Target, ribosomal protein L7Ae from Acidaminococcaceae (possibly just one domain of it): MSEKDVAGALGLAQKAGKISSGDLGVKDALSGGKAKLLVIAADASPNTVKELKFLAEKASVPVISCMKRTELGLCIGKAPRAAVAVMDNGFAGLIMKKWNM

Starting binder, a 116-residue nanobody (VHH): QVQLQESGGGLVQAGGSLRLSCAASGNISSSYTVGWYRQAPGKEREFVAGIADDFAAYADSVKGRFTISRDNAKNTVYLQMNSLKPEDTAVYYCAAQDYGTFTEYWGQGTQVTVSS

Modelled complex:
Amino acid sequence: MSEKDVAGALGLAQKAGKISSGDLGVKDALSGGKAKLLVIAADASPNTVKELKFLAEKASVPVISCMKRTELGLCIGKAPRAAVAVMDNGFAGLIMKKWNM
Amino acid sequence: QVQLQESGGGLVQAGGSLRLSCAASGNISSSYTVGWYRQAPGKEREFVAGIADDFAAYADSVKGRFTISRDNAKNTVYLQMNSLKPEDTAVYYCAAQDYGTFTEYWGQGTQVTVSS
């Protein structure tokens, strides 16, 4: 139940093509019903957090806060990311299990 | 420091089976994920299957035919490949990602050739 365990699961999900990241990508995944879990960086701006949590709530998508923006980007091989959307129930379940442990 | 060694590749007729092994040496933390990737001639390397803890994920092209598993006592990850097709022909690579240190380790690869 560490941030590195969540990072590992996110990295694998990215390799499997099950991650959407970036502002438009995450918002599209939430509004389009494809997002199964939203991960928001712990250092994301308050306005970003408020907006994304609102969208996730409307979509009935669980939210966790994990890692800094730089670490969140790094674990999926990208530049810093305020948030990523997990688009697969299996990975979402794995990530939530590791986070709650 | 982790070193990975693949084995189990070879020549097999279509419809046949192979089991690949990826033996890891060195200290593996709980943050490691292990995956199999393949690269056919003239194509980019692609994800085949991966395992994190007890959760396994598969590329759509291999679902139902390939099974990834892990034996933690032996520090070994397996890829059971059934119902092989000529399009499965590739060099198969094992890779481990340690997201605690953000490092990635790759094996040298093993050739799998499926004849029609």

The site is mostly helical. On the target it takes in K4, D5, A7, G8, A9, G11, L12, K15 and A16, then E71, L74 and C75, and finally G90, F91 and L94, with K18 and D88 in loops. Numbering runs straight along each chain, with no antibody scheme. All structures here are modeled, and every verdict on binding is a prediction from those models rather than a measurement.

At the start, the nanobody's T33 in CDR1 rests on target G8. From the framework, Y37 touches target K15, and F47 covers target L12, K15 and A16. In CDR2, F55 lies against target G90, F91 and L94, while A57 also meets F91. In CDR3, Y99 spreads over target A7, G8, G11 and C75, F102 sits against target L74 and C75, and E104 forms a salt bridge with target K15. Every replacement below is in the binder, and each mutant is compared with the parent sequence, meaning the best design up to that point.

With S30K+G50M+Q97Y in place, the binder is predicted to underperform the parent sequence badly. In the parent, S30 in CDR1 has no stable contact, G50 in CDR2 grazes target L12, and Q97 in CDR3 grazes target K15. All three grow, and the model can no longer place the binder reliably. Crowding is plausible, but no one replacement can be blamed.

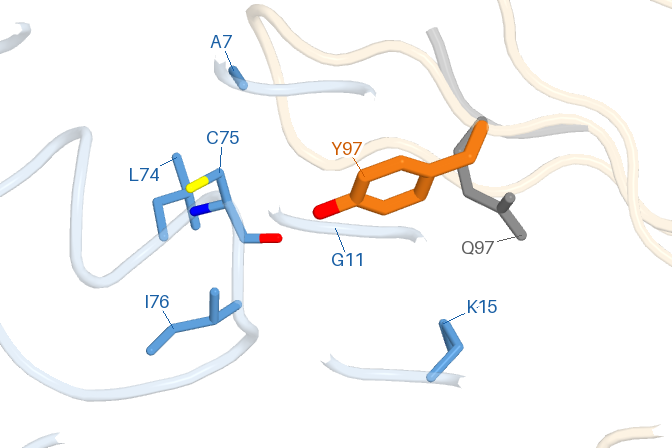
Q97Y, overlaid on the parent's pose near target G11, K15, L74 and C75, with the old side chain gray, the new one orange and target residues blue. Dashes in these pictures mark polar contacts in a single prediction; the description keeps to bonds found in a majority of the models.

In this model, S31H+Y99F+G100Y appears to leave the binder no better or worse at binding the target. Position 31 in CDR1 gives up a faint touch on target K4, while Y100 in CDR3 settles against that lysine, which the glycine only brushed. F99 keeps target G8 but loses A7, G11 and C75. The gain and losses may cancel, and the parent stays.

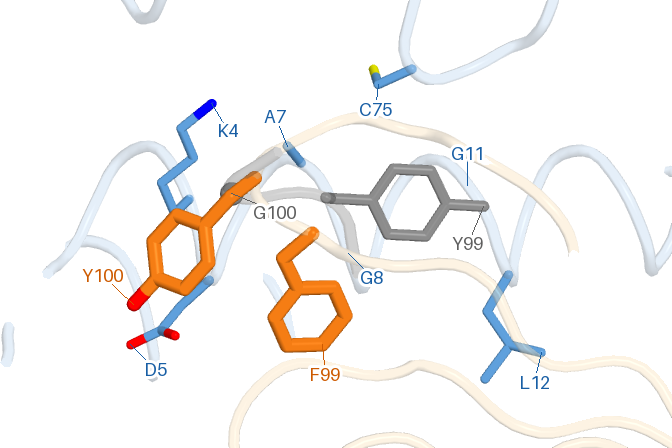
Y99F+G100Y beside target K4, A7, G8, G11 and C75.

What F102R does, basically, is reduce predicted binding. The arginine still reaches target L74 but loses C75, and a charged, flexible chain is probably a poor substitute for a ring on that nonpolar patch. Elsewhere, binder Y99 picks up target K15, but binder E104 loses its salt bridge to it, and framework K63 comes close to the similarly charged target K18.

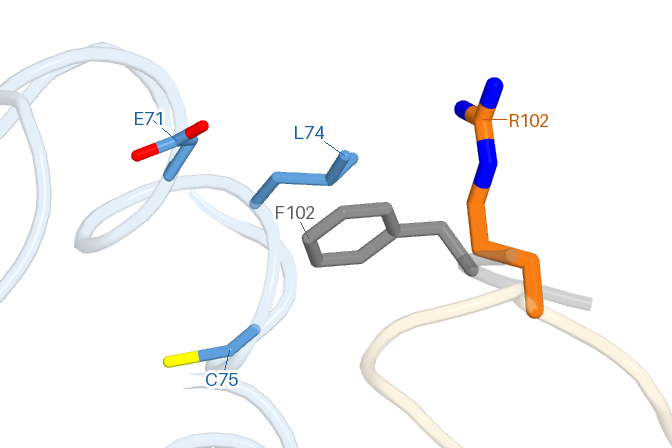
F102R with target E71, L74 and C75.

After T33S+G50P+Y99H, the computed affinity for the target is far lower. This shrinks the binder residue resting on target G8, puts a rigid proline next to target L12, and replaces the wide-reaching tyrosine with a smaller, more polar ring. No dependable binding geometry emerges, and any of the three could contribute.

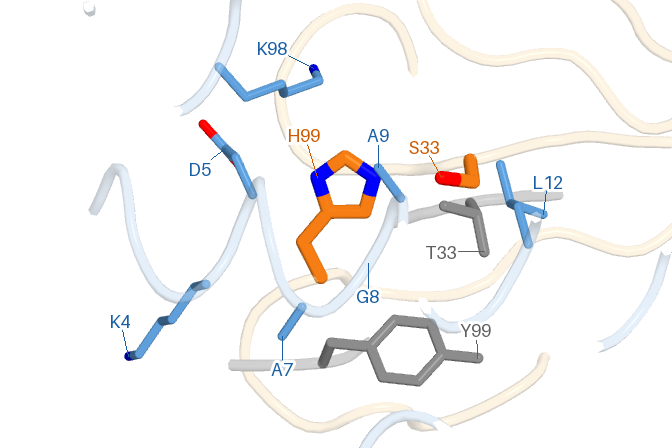
Y99H and T33S near target K4, A7, G8, A9 and L12.

Here's the takeaway for A52L+F55Y+Q97H: predicted binding improves greatly. A52 in CDR2 only skims target L12, whereas L52 reaches target G8 and A9, small residues that leave room for a larger hydrophobic partner. Y55 retains the contacts with target G90, F91 and L94, and its hydroxyl allows a new hydrogen bond to the F91 backbone. H97 presses against target K15, which the glutamine hardly reached.

Binder A57 also gains target L12. Against that, the E104 salt bridge goes and binder K63 approaches target K18, so those two shifts are evidently affordable. The gain belongs to the three replacements as a set, and this mutant becomes the parent sequence.

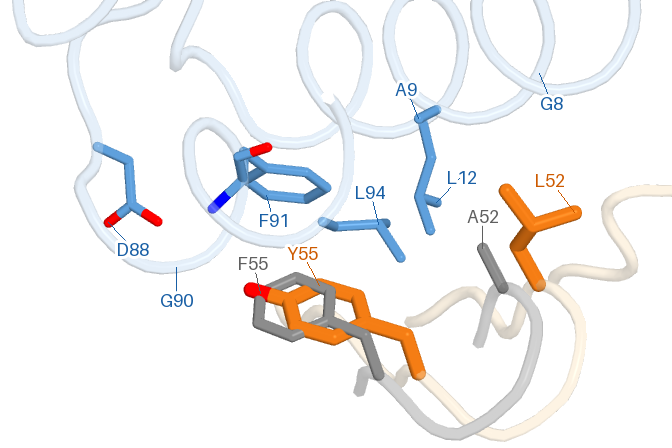
F55Y and A52L against target G8, A9, L12, G90, F91 and L94.

Swapped into the parent sequence, the F102V change impairs modeled binding to the target. Like arginine, valine holds target L74 and loses C75. Binder Y37 also slips off target K15, and Y99 off target A7. New contacts don't make up for it: binder L52 with target K98, binder Y99 with target K15, and a salt bridge from binder D98 to target K4. Since valine is nonpolar, position 102 seems to need the ring's reach as well as its hydrophobicity.

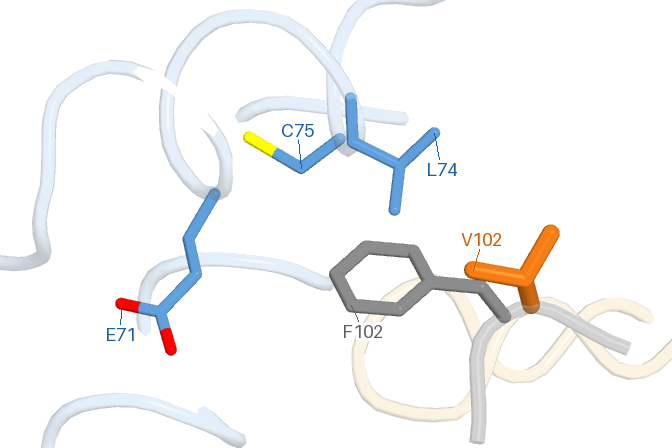
F102V with target E71, L74 and C75.

With G50Y in place, the binder is expected to fall far short of the parent sequence, and its placement on the target becomes uncertain. Here the glycine is replaced on its own. Its light contact with target L12 could look like a gap worth filling, but more likely the surfaces are already too close to admit a ring.

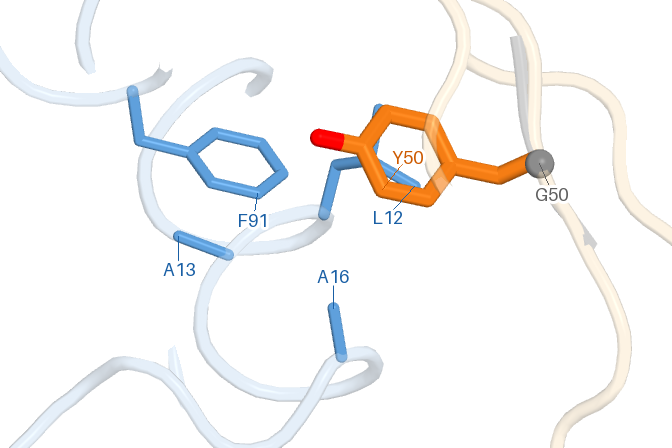
G50Y overlaid on the parent's pose, near target L12, A13, A16 and F91.

In this model, A56P appears to leave binding about where it is. Neither alanine nor proline at this CDR2 position makes a lasting target contact, and the loop apparently accepts the stiffer backbone. Binder L52 picks up target K98 without a clear benefit, so the parent is kept.

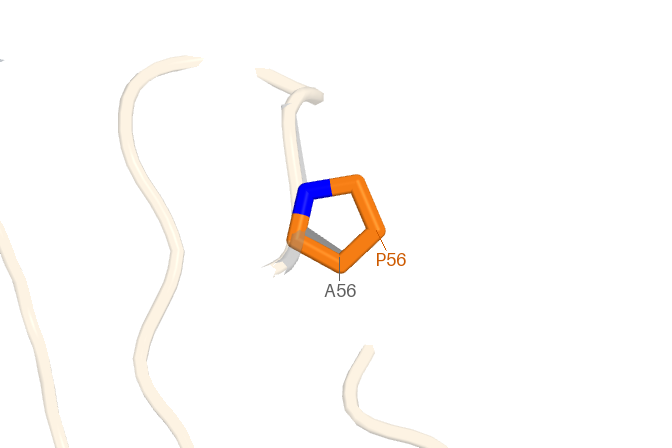
A56P, with no target residue close enough to be drawn.

What G50W does, basically, is cut predicted binding sharply. The glycine's slight touch on target L12 gives way to a complex the model cannot settle. Tryptophan would suit a leucine chemically, so lack of room is again the likelier problem.

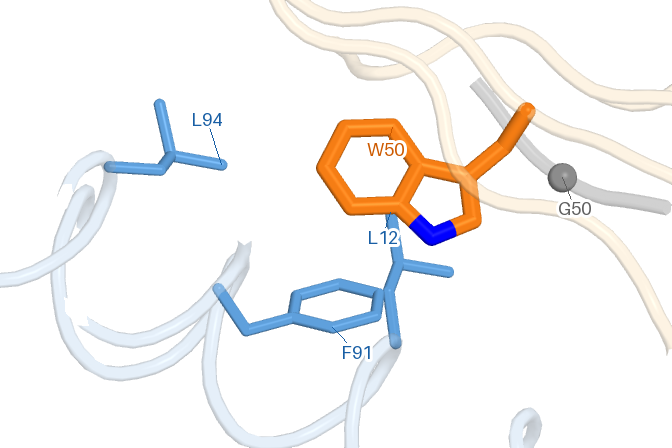
G50W near target L12, F91 and L94.

After S31N, the expected affinity is about the same. Serine brushes target K4 and D5, while asparagine makes fuller contact with K4, and binder L52 again reaches target K98. Touching a flexible lysine probably buys little, and the replacement is not retained.

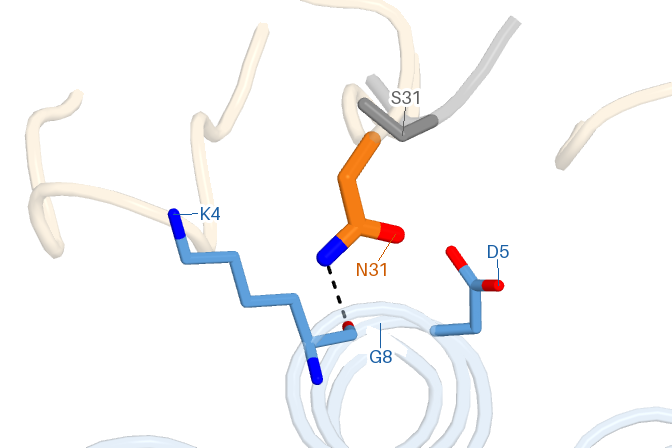
S31N beside target K4, D5 and G8.

Here's the takeaway for G50S+Y55L+A57I: modeled binding deteriorates severely, with no trustworthy pose. All three lie in CDR2. The glycine beside target L12 gains a side chain, the tyrosine bonded to the target F91 backbone loses its ring and hydroxyl, and the alanine against target L12 and F91 gets bulkier. This can't tell us whether serine alone would fit at 50.

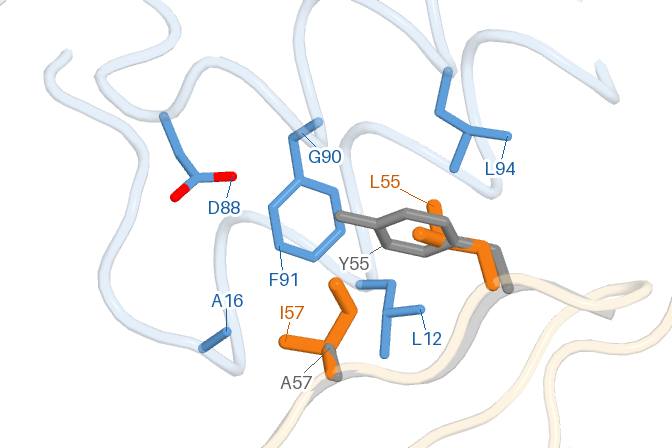
Y55L and A57I overlaid on the parent's pose, near target L12, G90, F91 and L94.

Swapped into the parent sequence, the G50R change greatly weakens predicted binding. Again the model finds no convincing arrangement. Arginine is more flexible than the rings, but it still adds bulk, along with a charge, where glycine sits next to the nonpolar target L12.

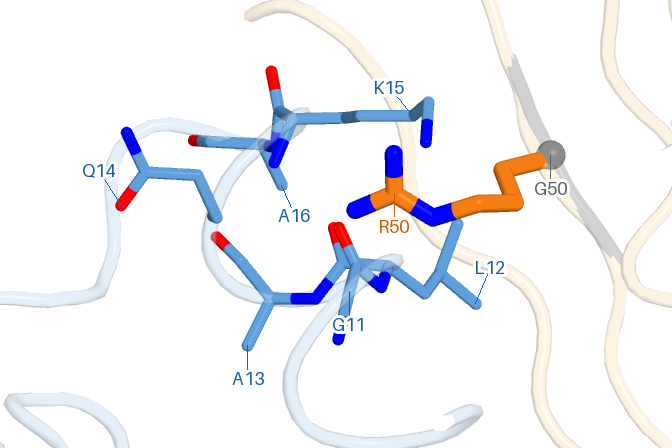
G50R overlaid on the parent's pose, near target G11, L12, K15 and A16.

With Y32W in place, the binder is predicted to outperform the parent sequence. Neither ring at this CDR1 position has a consistent contact with the target, so the contacts don't explain the gain. Tryptophan might support the loop's shape, though that is a guess. W32 is carried forward.

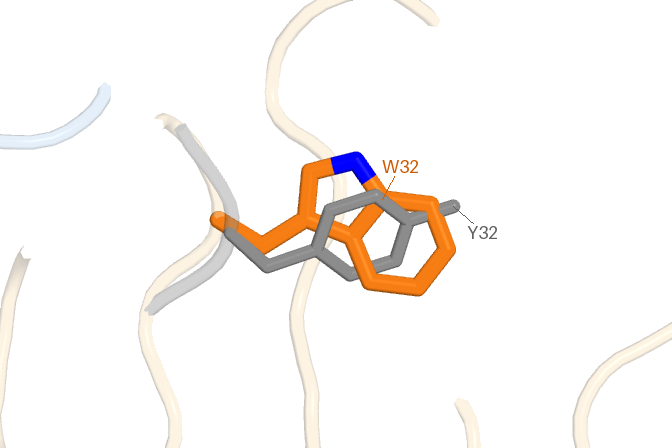
Y32W, with no target residue near enough to be drawn.

In this model, G50T+Y99E+G100K appears to leave the binder much worse at binding the target, and without a well-defined position on it. Threonine adds a branch beside target L12, glutamate replaces the ring over target A7, G8, G11 and C75, and lysine replaces a glycine near the positive target K4. Crowding, lost packing and repulsion are all candidates.

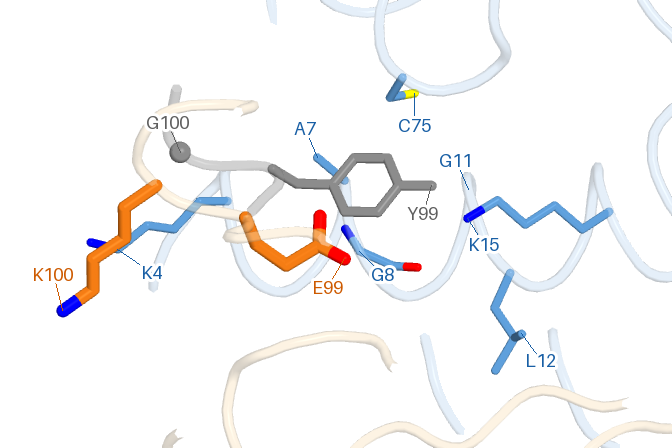
Y99E and G100K overlaid on the parent's pose, near target K4, A7, G8, G11 and C75.

What Y55L does, basically, is reduce computed binding by a large margin. Leucine still touches target G90, F91 and L94, and binder L52 even gains target L94, but the hydrogen bond to the F91 backbone is gone. Touching the same residues is evidently not enough. The hydroxyl, the flat ring or both probably matter, since leucine removes them together.

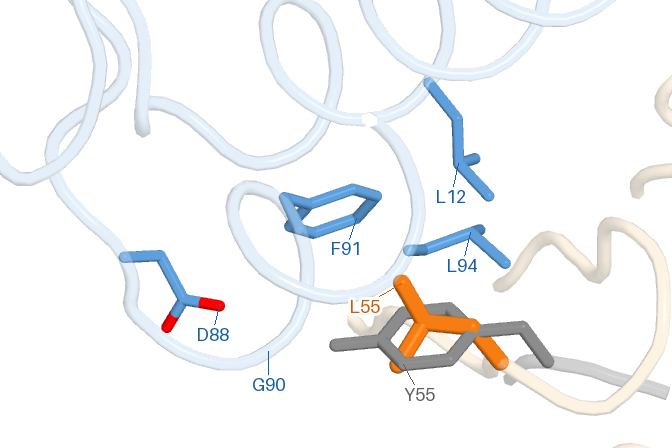
Y55L against target G90, F91 and L94.

After I51T, the predicted affinity is essentially unchanged. Both side chains at this CDR2 position only graze target L12. A hydrogen bond that the parent makes from binder Y37 to target K15 disappears at no evident cost, and the parent keeps its isoleucine.

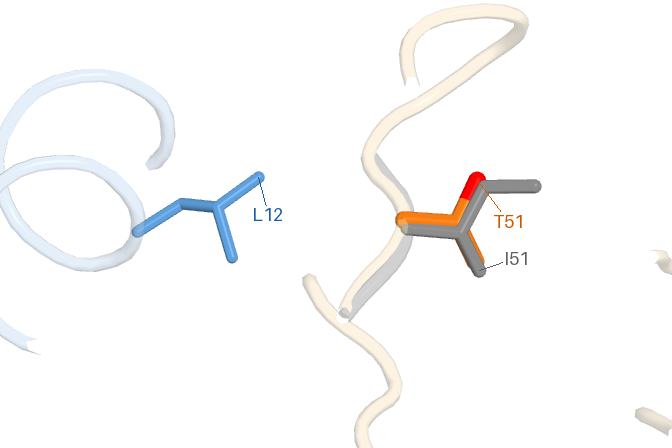
I51T beside target L12.

Here's the takeaway for Y99V: binding is predicted to deteriorate. Valine keeps target G8 and gains K4, but loses A7, G11 and C75. Glycines and alanines leave a helix face shallow and open, which likely suits a long, flat side chain better than a short, branched one.

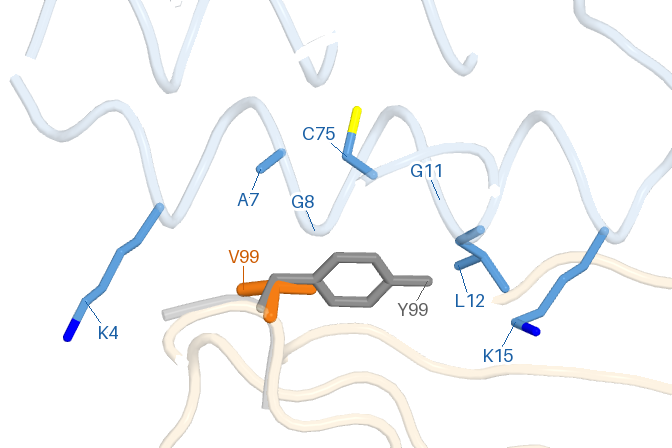
Y99V near target K4, A7, G8, G11 and C75.

Swapped into the parent sequence, the T33V change boosts modeled binding to the target. Valine has nearly the shape of threonine, with a methyl in place of the hydroxyl. It keeps target G8 and adds L12, so the gain plausibly comes from a better match to a nonpolar surface. V33 joins the parent sequence.

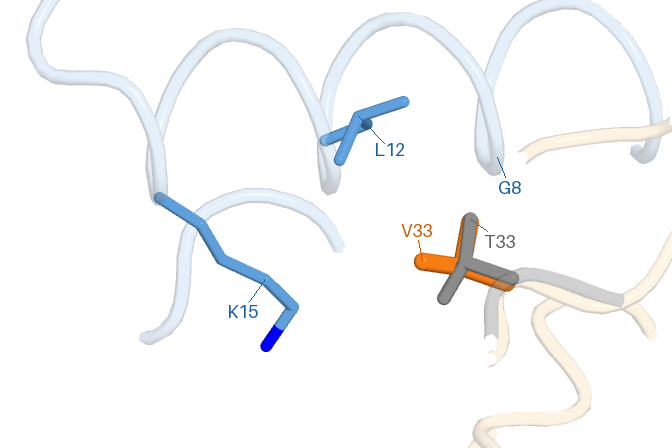
T33V with target G8, L12 and K15.

With L52T+A57Q+Y99F in place, the binder is expected to do far worse than the parent sequence, and the model cannot commit to a pose. Polar side chains replace the leucine on target G8 and A9 and the alanine on target L12 and F91, while position 99 loses its hydroxyl. F99 appeared earlier in a neutral mutant, which casts suspicion on the CDR2 pair without proving anything.

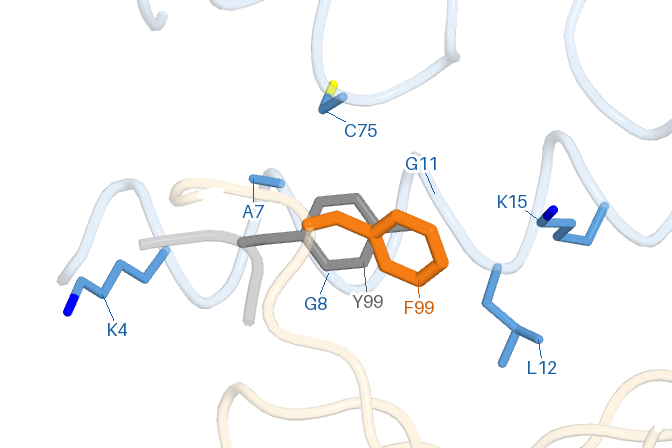
Y99F near target A7, G8, G11 and C75.

The best design overall carries Y32W+T33V+A52L+F55Y+Q97H. It is predicted to bind far better than the starting nanobody, and its interface is modeled with confidence.

Final sequence: QVQLQESGGGLVQAGGSLRLSCAASGNISSSWVVGWYRQAPGKEREFVAGILDDYAAYADSVKGRFTISRDNAKNTVYLQMNSLKPEDTAVYYCAAHDYGTFTEYWGQGTQVTVSS

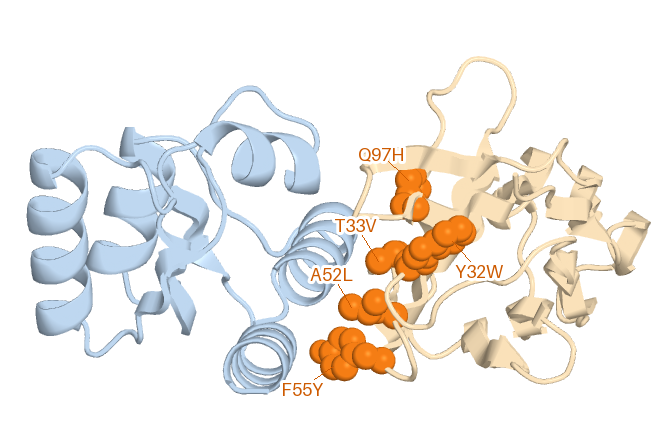
The whole final complex, with the target pale blue, the binder pale orange and the side chains that differ from the start as orange spheres.

For this target, the predictions favor close nonpolar coverage of the helix face around G8 and L12. On the binder, that means valine at 33, with leucine at 52 and alanine at 57 as part of the favored combination. Framework F47 covers target L12, K15 and A16, and Y37 touches and hydrogen-bonds to target K15, though neither is varied here.

Three more binder rings carry the interface: Y55 on target G90, F91 and L94 with its backbone hydrogen bond, Y99 across target A7, G8, G11 and C75, and F102 on target E71, L74 and C75. The models also prefer tryptophan at 32, for reasons the contacts don't reveal. H97 comes along with a favorable set but is not among the final design's main contacts. Binder positions 31, 51 and 56 tolerate the single replacements tried, without benefit.

The predictions argue against trading the rings at 55, 99 and 102 for smaller aliphatic side chains, or putting arginine at 102, and a new salt bridge should not be counted on to offset lost packing. Above all, they favor keeping glycine at binder position 50. Tyrosine, tryptophan and arginine each wreck the modeled complex on their own, and every combination that replaces this glycine fares very poorly too.